# Fitting an antibody to a helical face of a DUF721 protein

How does an antibody hold a surface that is both greasy and charged? Our target, a DUF721 domain-containing protein from Acidimicrobiales, presents helices and loops where tryptophans and valines lie among glutamates and arginines. Covering nonpolar surface is generally favorable, but taking water away from a charge has a cost.

The target: MPWTPLPDPNGPPPTNLGDVLPLVVEGLGAPSVDVLVLVHERWPEVVGEEVAGHARPLGIDGSTLKVAAESPTWASHIRWSEAEIVARLSVLLGRDEVSSVAVRVARN

The starting antibody Fv: VH: QVQLQQWGAGLLKPSETLSLTCAVYGGSISDYAWSWIRQPPGKGLEWIGEIARGGKTNYNPSLKSRVTMSVDTSKNQFSLKVSSVTAADTAVYFCARLLFGFSKSDVWGKGTTVTVSS VL: QSVLTQPPSASGTPGQRVSISCSGSSSNFGDSFVWWYQQLPGTAPKLLIFLNNYRPSGVPDRFSGSKSGTSASLAISGLRSEDEADYYCAAYLGNEESLVFGTGTKVTVL

Backbone model:
């Protein structure tokens, strides 16, 4: 399977590897693995195509998406875009799990 | 294609509350943040603020004490209220979805002229 | 509060290049991306340029933008009569937590 649709959160459990990982993580009390996978695999849909090459996800802490931006200007834009990023993640996941974005500048 | 239709009272007396509504067609209101912008006659554009999923707002600090925005998800609408209006609030008011990194085009309502009598 | 300053007017003949400046403070505008909007008479604004120099789909490539430090510029090459409009820069100024539009420039095609 080259791609599997996001699982229905109210439906039966998934039956392949990508479908099972979210259930295991939730049993351990961590953020859902499907959120982590979605953030990394669909990053341009989360932050926008023009932004995606200038920032990268660092992870999720509680309900906060952590982001590294390559410059102060890109960090400022991502902070301004917080509400839009959160809304896109909620749409892509079909539920509200991420509620904020925290951004730092990381030089390469 | 997302389209916006806006309406509200166009003539107000000083001290009244301005109330405008914007309906969203061709998309879900929960998918984006939504803005209000105004333009006094012959003058430039002024951003009033935005509202997003969960009712989160960000208001222009110069107007913040008088501005309230709200979302009605059941009607797919969002609204602006500006209290204690004066002649300085006379303007064309636009609702809009402004471009962020996800959408490549903005969407604007056609505008509503609001006049505050002297 | 903070003002993004534009010249009040600019003009050119058809086929010429017209540039419009947008200036702000180093403490605020210096770290901001700029947006550019076109407003035809009697209509809502339309986005021309975002993130300094990107064009939305459907905007002709004769519109281009740039920003260096506290100064940004919109250029219109191959000026046409339909380009006669008001043009506004805009930026989100993080220190003020506000989107700010520039003072506006009326472009006249002679």
């Amino acid at each position: 399977m080259p791609w599997t649709p996001l699982p229905d959160p109210n439906g039966p459990p998934p039956t392949n590897l990508g479908d099972v990982l979210p259930l295991v993580v939730e049993g351990l009390g961590a953020p859902s693995v499907d959120v982590l996978v979605l953030v990394h695999e669909r990053w341009p849909e989360v932050v926008g195509e023009e932004v995606a090459g200038h920032a990268r996800p660092l992870g999720i802490d509680g309900s906060t998406l952590k982001v590294a931006a390559e410059s102060p200007t890109w960090a400022s834009h991502i902070r301004w875009s917080e509400a839009e990023i959160v809304a896109r993640l909620s749409v892509l996941l079909g539920r509200d799990e991420v509620s904020s974005v925290a951004v730092r500048v990381a030089r390469n | 294609q997302v389209q916006l239709q806006q309406w509200g009272a166009g003539l107000l007396k000083p001290s009244e509350t301005l109330s405008l509504t914007c309906a969203v067609y061709g998309g879900s209101i929960s998918d984006y943040a939504w803005s209000w912008i105004r333009q006094p006659p012959g003058k430039g554009l002024e951003w009033i603020g935005e509202i997003a999923r969960g009712g989160k707002t960000n208001y222009n600090p110069s107007l913040k004490s008088r501005v309230t925005m709200s979302v009605d998800t059941s009607k797919n609408q969002f609204s602006l209220k500006v209290s204690s209006v004066t002649a300085a609030d006379t303007a064309v008011y636009f609702c809009a979805r402004l471009l962020f990194g996800f959408s490549k085009s903005d969407v604007w309502g056609k505008g509503t002229t609001v006049t505050v009598s002297s | 509060q903070s003002v993004l300053t534009q010249p009040p007017s600019a003009s050119g003949t058809p086929g010429q290049r017209v540039s419009i400046s947008c200036s702000g403070s180093s403490s605020n505008f210096g770290d901001s991306f700029v947006w550019w909007y076109q407003q035809l008479p009697g209509t809502a604004p339309k986005l021309l340029i975002f993130l300094n120099n990107y064009r939305p789909s459907g905007v002709p490539d004769r519109f281009s933008g740039s920003k260096s430090g506290t100064s940004a510029s919109l250029a219109i090459s191959g000026l046409r009569s339909e380009d006669e409009a008001d043009y506004y820069c805009a930026a989100y100024l993080g220190n003020e937590e506000s989107l700010v539009f520039g003072t506006g420039t009326k472009v006249t095609v002679l």

Every structure here is computed, and every outcome is inferred from those models rather than measured. Numbering runs sequentially along each chain, and antibody residues are marked VH or VL.

At the start, VH lies against target W80, E84, R88 and their neighbors, while VL meets target E50, T73, W74, H77 and W80. We compare each candidate with the reference, the best design so far.

## VH: A to W at position 52, R to K at position 53

Together, these CDR-H2 mutations are predicted to weaken binding greatly. In the reference, VH A52 grazes target A83, while VH R53 rests on target S90 and forms a salt bridge with D96. The candidate cannot be placed reliably. Tryptophan may crowd the helix, or lysine may replace arginine poorly, but we cannot separate the two.

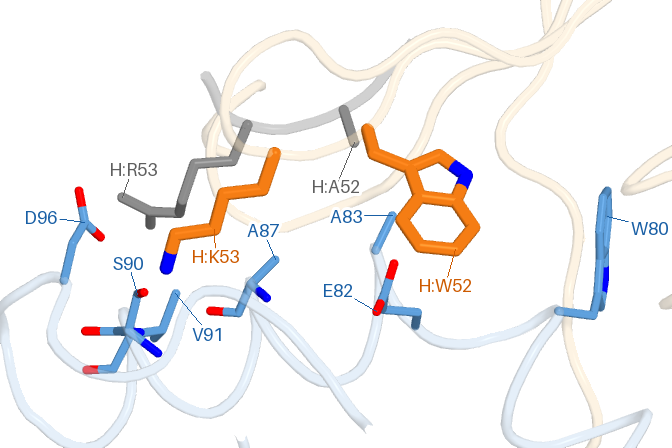
VH A to W at 52 and R to K at 53, overlaid on the reference pose near target A83, S90 and D96, with old side chains gray, new ones orange and target residues blue. Only one of the repeated predictions is pictured each time, with dashes for its possible hydrogen bonds; the text goes by what most predictions agree on, which may be fewer bonds.

## VH: S to Q at position 28; VL: F to Y at position 50

Predicted affinity rises with this pair, and both mutations enter the reference. VH position 28, in CDR-H1, makes no steady contact before or after. At VL framework position 50, the ring stays against target E50 and gains a hydrogen bond to it, while VL L51 shifts from target W74 to E50. The added hydroxyl is a plausible explanation, though neither mutation is tested alone.

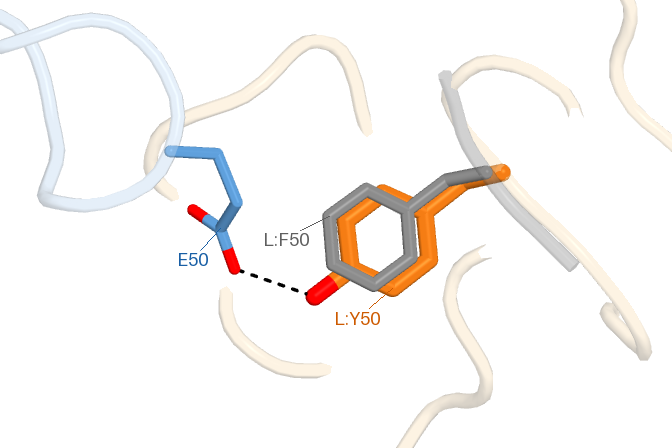
VL F to Y at 50, beside target E50.

## VH: F to R at position 102

Arginine at this CDR-H3 position scores far below the reference. The phenylalanine nestles among target V47, G48, E84, I85 and R88, whereas the candidate has no dependable pose. A positive charge probably suits neither the nonpolar side chains nor the nearby arginine.

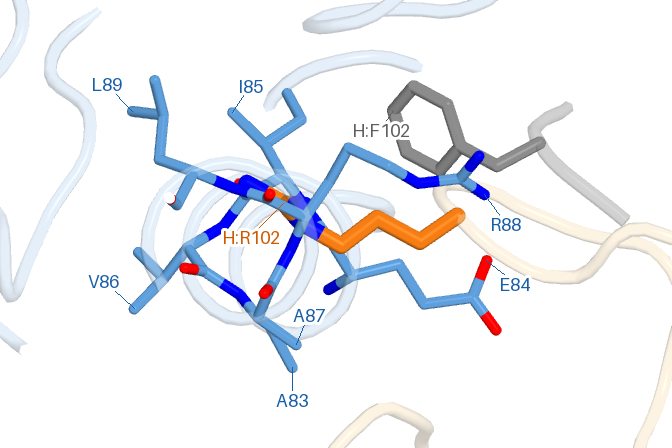
VH F to R at 102, overlaid on the reference pose near target E84, I85 and R88.

## VH: F to A at position 102; VL: F to S at position 33

This combination is predicted to be severely damaging. It removes the CDR-H3 ring we just met and a CDR-L1 ring covering target T73, W74 and H77, leaving the complex uncertain. Lost packing is the likely cause, although each mutation's share is unknown.

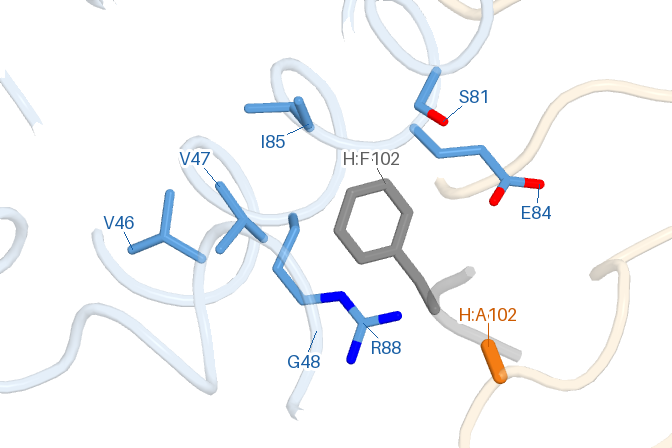
VH F to A at 102, overlaid on the reference pose near target V47, I85 and R88.

## VL: L to M at position 51

Methionine in CDR-L2 is predicted to be tolerated, scoring about level with the reference. It keeps leucine's contacts with target E50 and H77 and also reaches W74. A similarly sized nonpolar side chain seems to do the same job, and the reference keeps leucine.

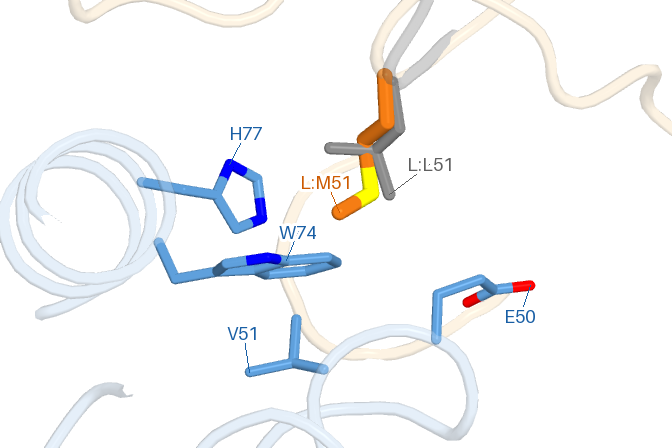
VL L to M at 51, with target E50, W74 and H77.

## VL: Y to D at position 92

With aspartate in CDR-L3, predicted affinity falls steeply. The tyrosine leans on target W80, and no convincing arrangement emerges for its replacement. A short, charged group is presumably a poor partner for that broad ring.

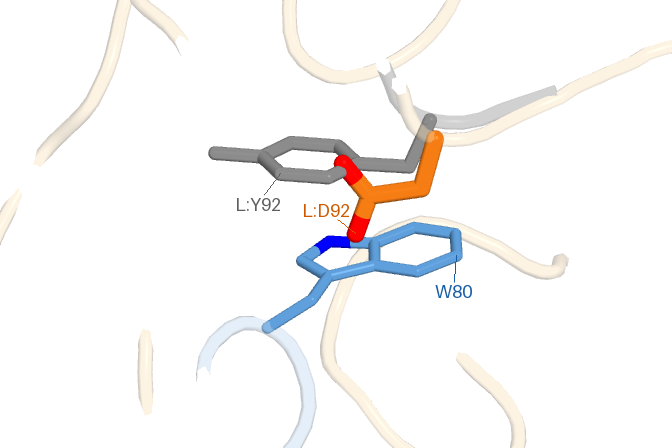
VL Y to D at 92, overlaid on the reference pose beside target W80.

## VH: K to I at position 56

The predicted effect of isoleucine here is strongly negative. In the reference, this CDR-H2 lysine forms a salt bridge with target E82. Isoleucine cannot supply that charge, which may be why the candidate finds no reliable fit.

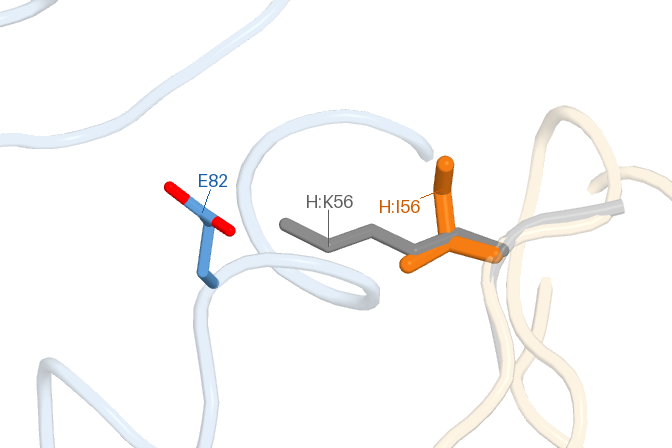
VH K to I at 56, overlaid on the reference pose beside target E82.

## VH: S to G at position 103

Glycine leaves predicted affinity essentially unchanged, so the reference stands. The CDR-H3 serine only brushes target R88, and glycine only brushes target E50. Neither appears to contribute much.

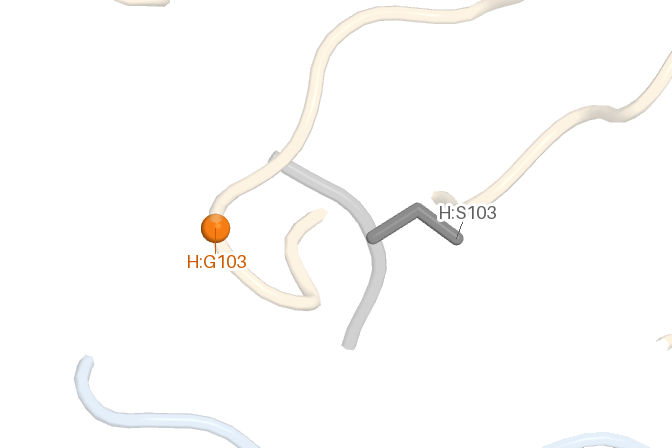
VH S to G at 103, with the reference laid onto the candidate's pose and no target residue close enough to draw.

## VL: F to H at position 33

Histidine is predicted to weaken binding sharply. Phenylalanine spans target T73, W74 and H77, but the new complex is too uncertain to assign contacts. A ring alone is apparently insufficient, perhaps because histidine is smaller and more polar.

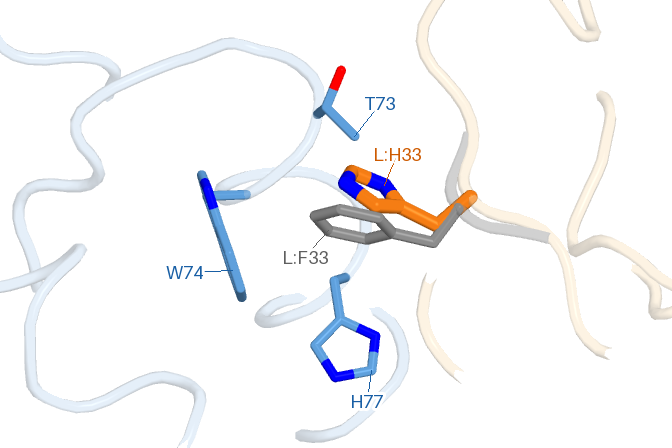
VL F to H at 33, overlaid on the reference pose with target T73, W74 and H77.

## VH: A to Y at position 33

Tyrosine in CDR-H1 scores far below the reference. The alanine sits in light contact with target A83 and E84, and the candidate has no trustworthy placement. There is probably too little room for a large ring so near the helix.

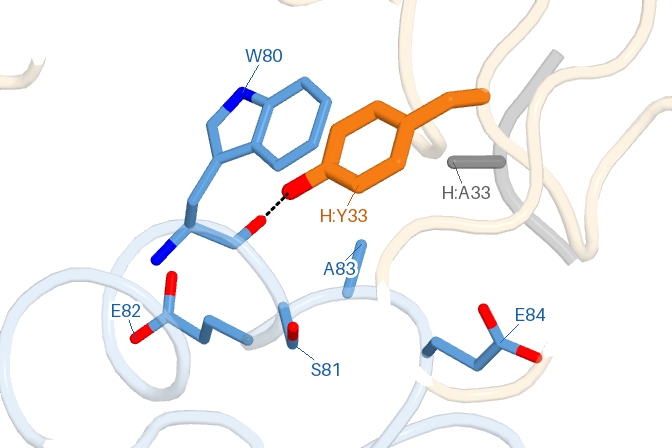
VH A to Y at 33, with target W80 through E84.

## VL: L to G at position 99

Predicted affinity falls a long way with glycine here. The CDR-L3 leucine presses against target W80, and without it the model settles on no clear pose. Lost nonpolar contact, a looser loop, or both could be responsible.

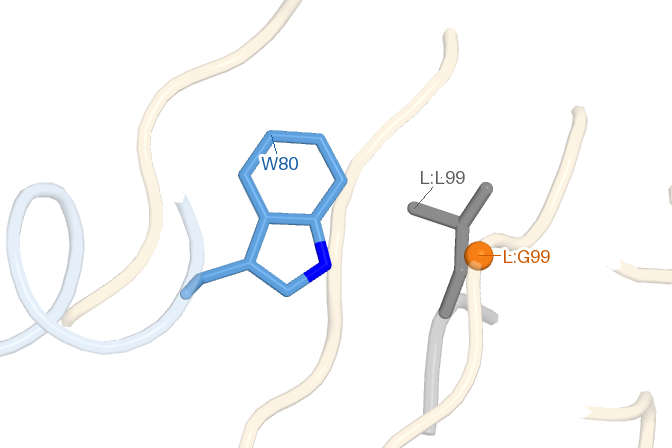
VL L to G at 99, beside target W80.

## VL: L to S at position 51

Serine is predicted to be highly damaging. Leucine lies against target E50 and H77, while the candidate's position on the target is unresolved. Since methionine is tolerated, we can infer a need for nonpolar bulk.

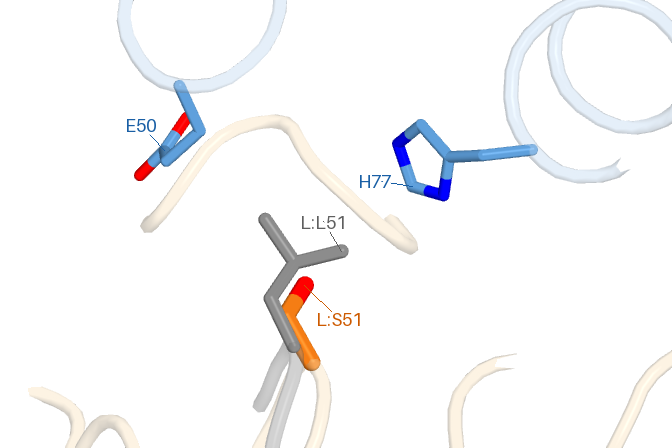
VL L to S at 51, with target E50 and H77.

## VL: D to L at position 31

This CDR-L1 mutation scores below the reference. Aspartate skims target P72, T73 and S76, whereas leucine makes a backbone hydrogen bond to T73. These contacts do not explain the decline.

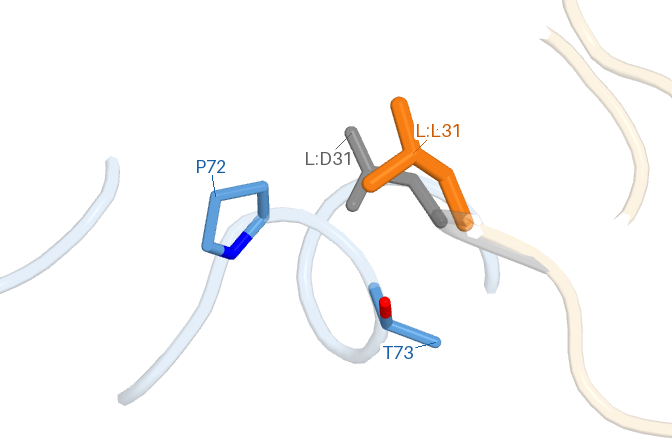
VL D to L at 31, with target P72 and T73.

## VL: Y to K at position 54

Lysine in CDR-L2 is predicted to strengthen binding, and this candidate becomes the reference. Like tyrosine, it lies along target E50, but it adds a salt bridge, so charge pairing probably helps. Other contacts appear too: VH A52 meets target A83, VH K56 hydrogen-bonds to the target S99 backbone, and VL D31 meets target P72.

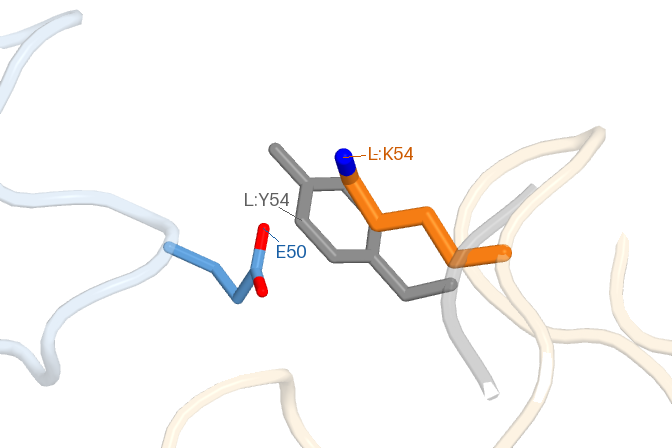
VL Y to K at 54, beside target E50.

## VL: L to T at position 51, Y to V at position 92

The predicted effect of this pair is strongly negative. Leucine contacts target E50, W74 and H77 in the current reference, while threonine scarcely reaches E50. Valine, like tyrosine, still touches target W80. Across the interface, VH K56 loses its bond to target S99 and VH F100 loses target E84, although VL D31 gains a backbone bond to target T73. Smaller side chains may fit less well, but we cannot apportion the loss.

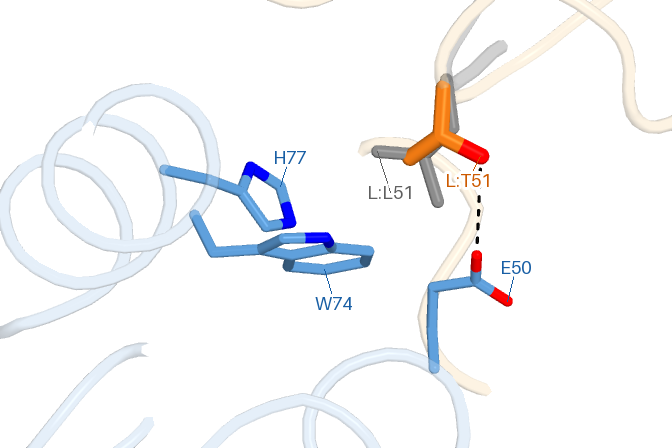
VL L to T at 51, with target E50, W74 and H77.

## VH: K to N at position 56

With asparagine, predicted affinity falls. The lysine now lies against target E82 and A83, forming a salt bridge with E82 and a hydrogen bond to the S99 backbone. Asparagine merely grazes target A83 and V86. Taken with isoleucine, this suggests that reach and positive charge matter here.

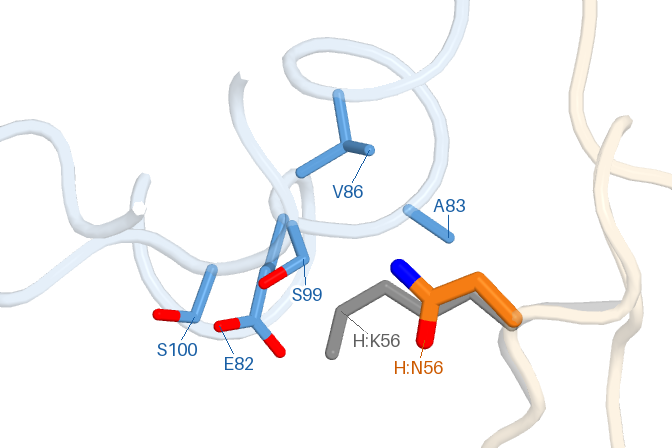
VH K to N at 56, with target E82, A83, V86 and S99.

## VL: G to E at position 94

Glutamate in CDR-L3 is predicted to be advantageous and joins the reference. Glycine hardly contacts target S76. Glutamate rests against it, hydrogen-bonds to it and forms a salt bridge with target R79. These additions seem to outweigh the lost contact between VL D31 and target P72.

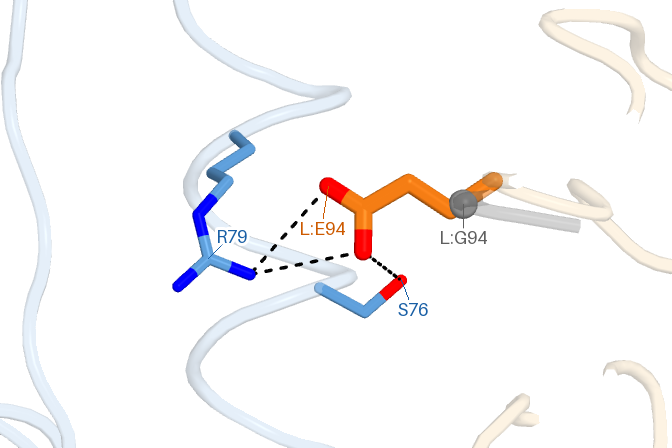
VL G to E at 94, with target S76 and R79.

## The mutations together

The best design overall carries S to Q at position 28 in VH, plus F to Y at position 50, Y to K at position 54 and G to E at position 94 in VL. It scores far above the start, and its interface is predicted with confidence.

Its sequence: VH: QVQLQQWGAGLLKPSETLSLTCAVYGGQISDYAWSWIRQPPGKGLEWIGEIARGGKTNYNPSLKSRVTMSVDTSKNQFSLKVSSVTAADTAVYFCARLLFGFSKSDVWGKGTTVTVSS VL: QSVLTQPPSASGTPGQRVSISCSGSSSNFGDSFVWWYQQLPGTAPKLLIYLNNKRPSGVPDRFSGSKSGTSASLAISGLRSEDEADYYCAAYLENEESLVFGTGTKVTVL

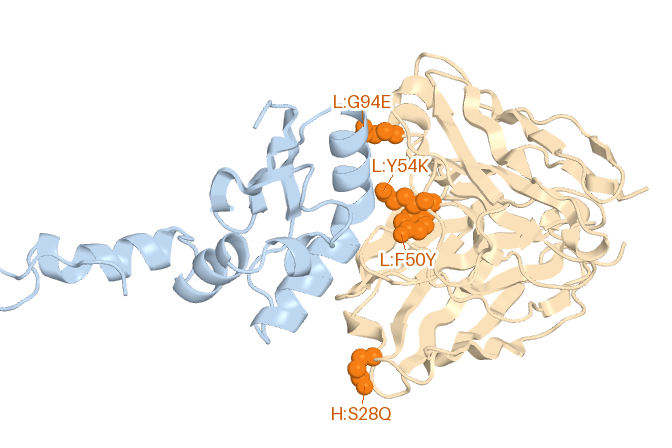
The whole final complex, with the target pale blue, the antibody pale orange and side chains that differ from the start as orange spheres.

## What this target wants

The predictions favor a core of aromatic and nonpolar side chains. VH F102 covers the patch around target V47 and I85, VL F33 spans target T73, W74 and H77, and VL Y92 and L99 meet target W80. VH W47 and F100 also touch that tryptophan, though neither is varied. VL position 51 accepts leucine or methionine.

Around this core, they favor matched polar partners: VL Y50 and K54 for target E50, VL E94 for target S76 and R79, and VH K56 near target E82 and S99. The final model also pairs VH R53 with target D96 and VH K104 with target E49, although no candidate isolates their contributions.

They argue against putting small, polar or charged residues in place of the core side chains, removing the lysine at VH position 56, or introducing a large ring at VH position 33, where alanine lies close to the helix.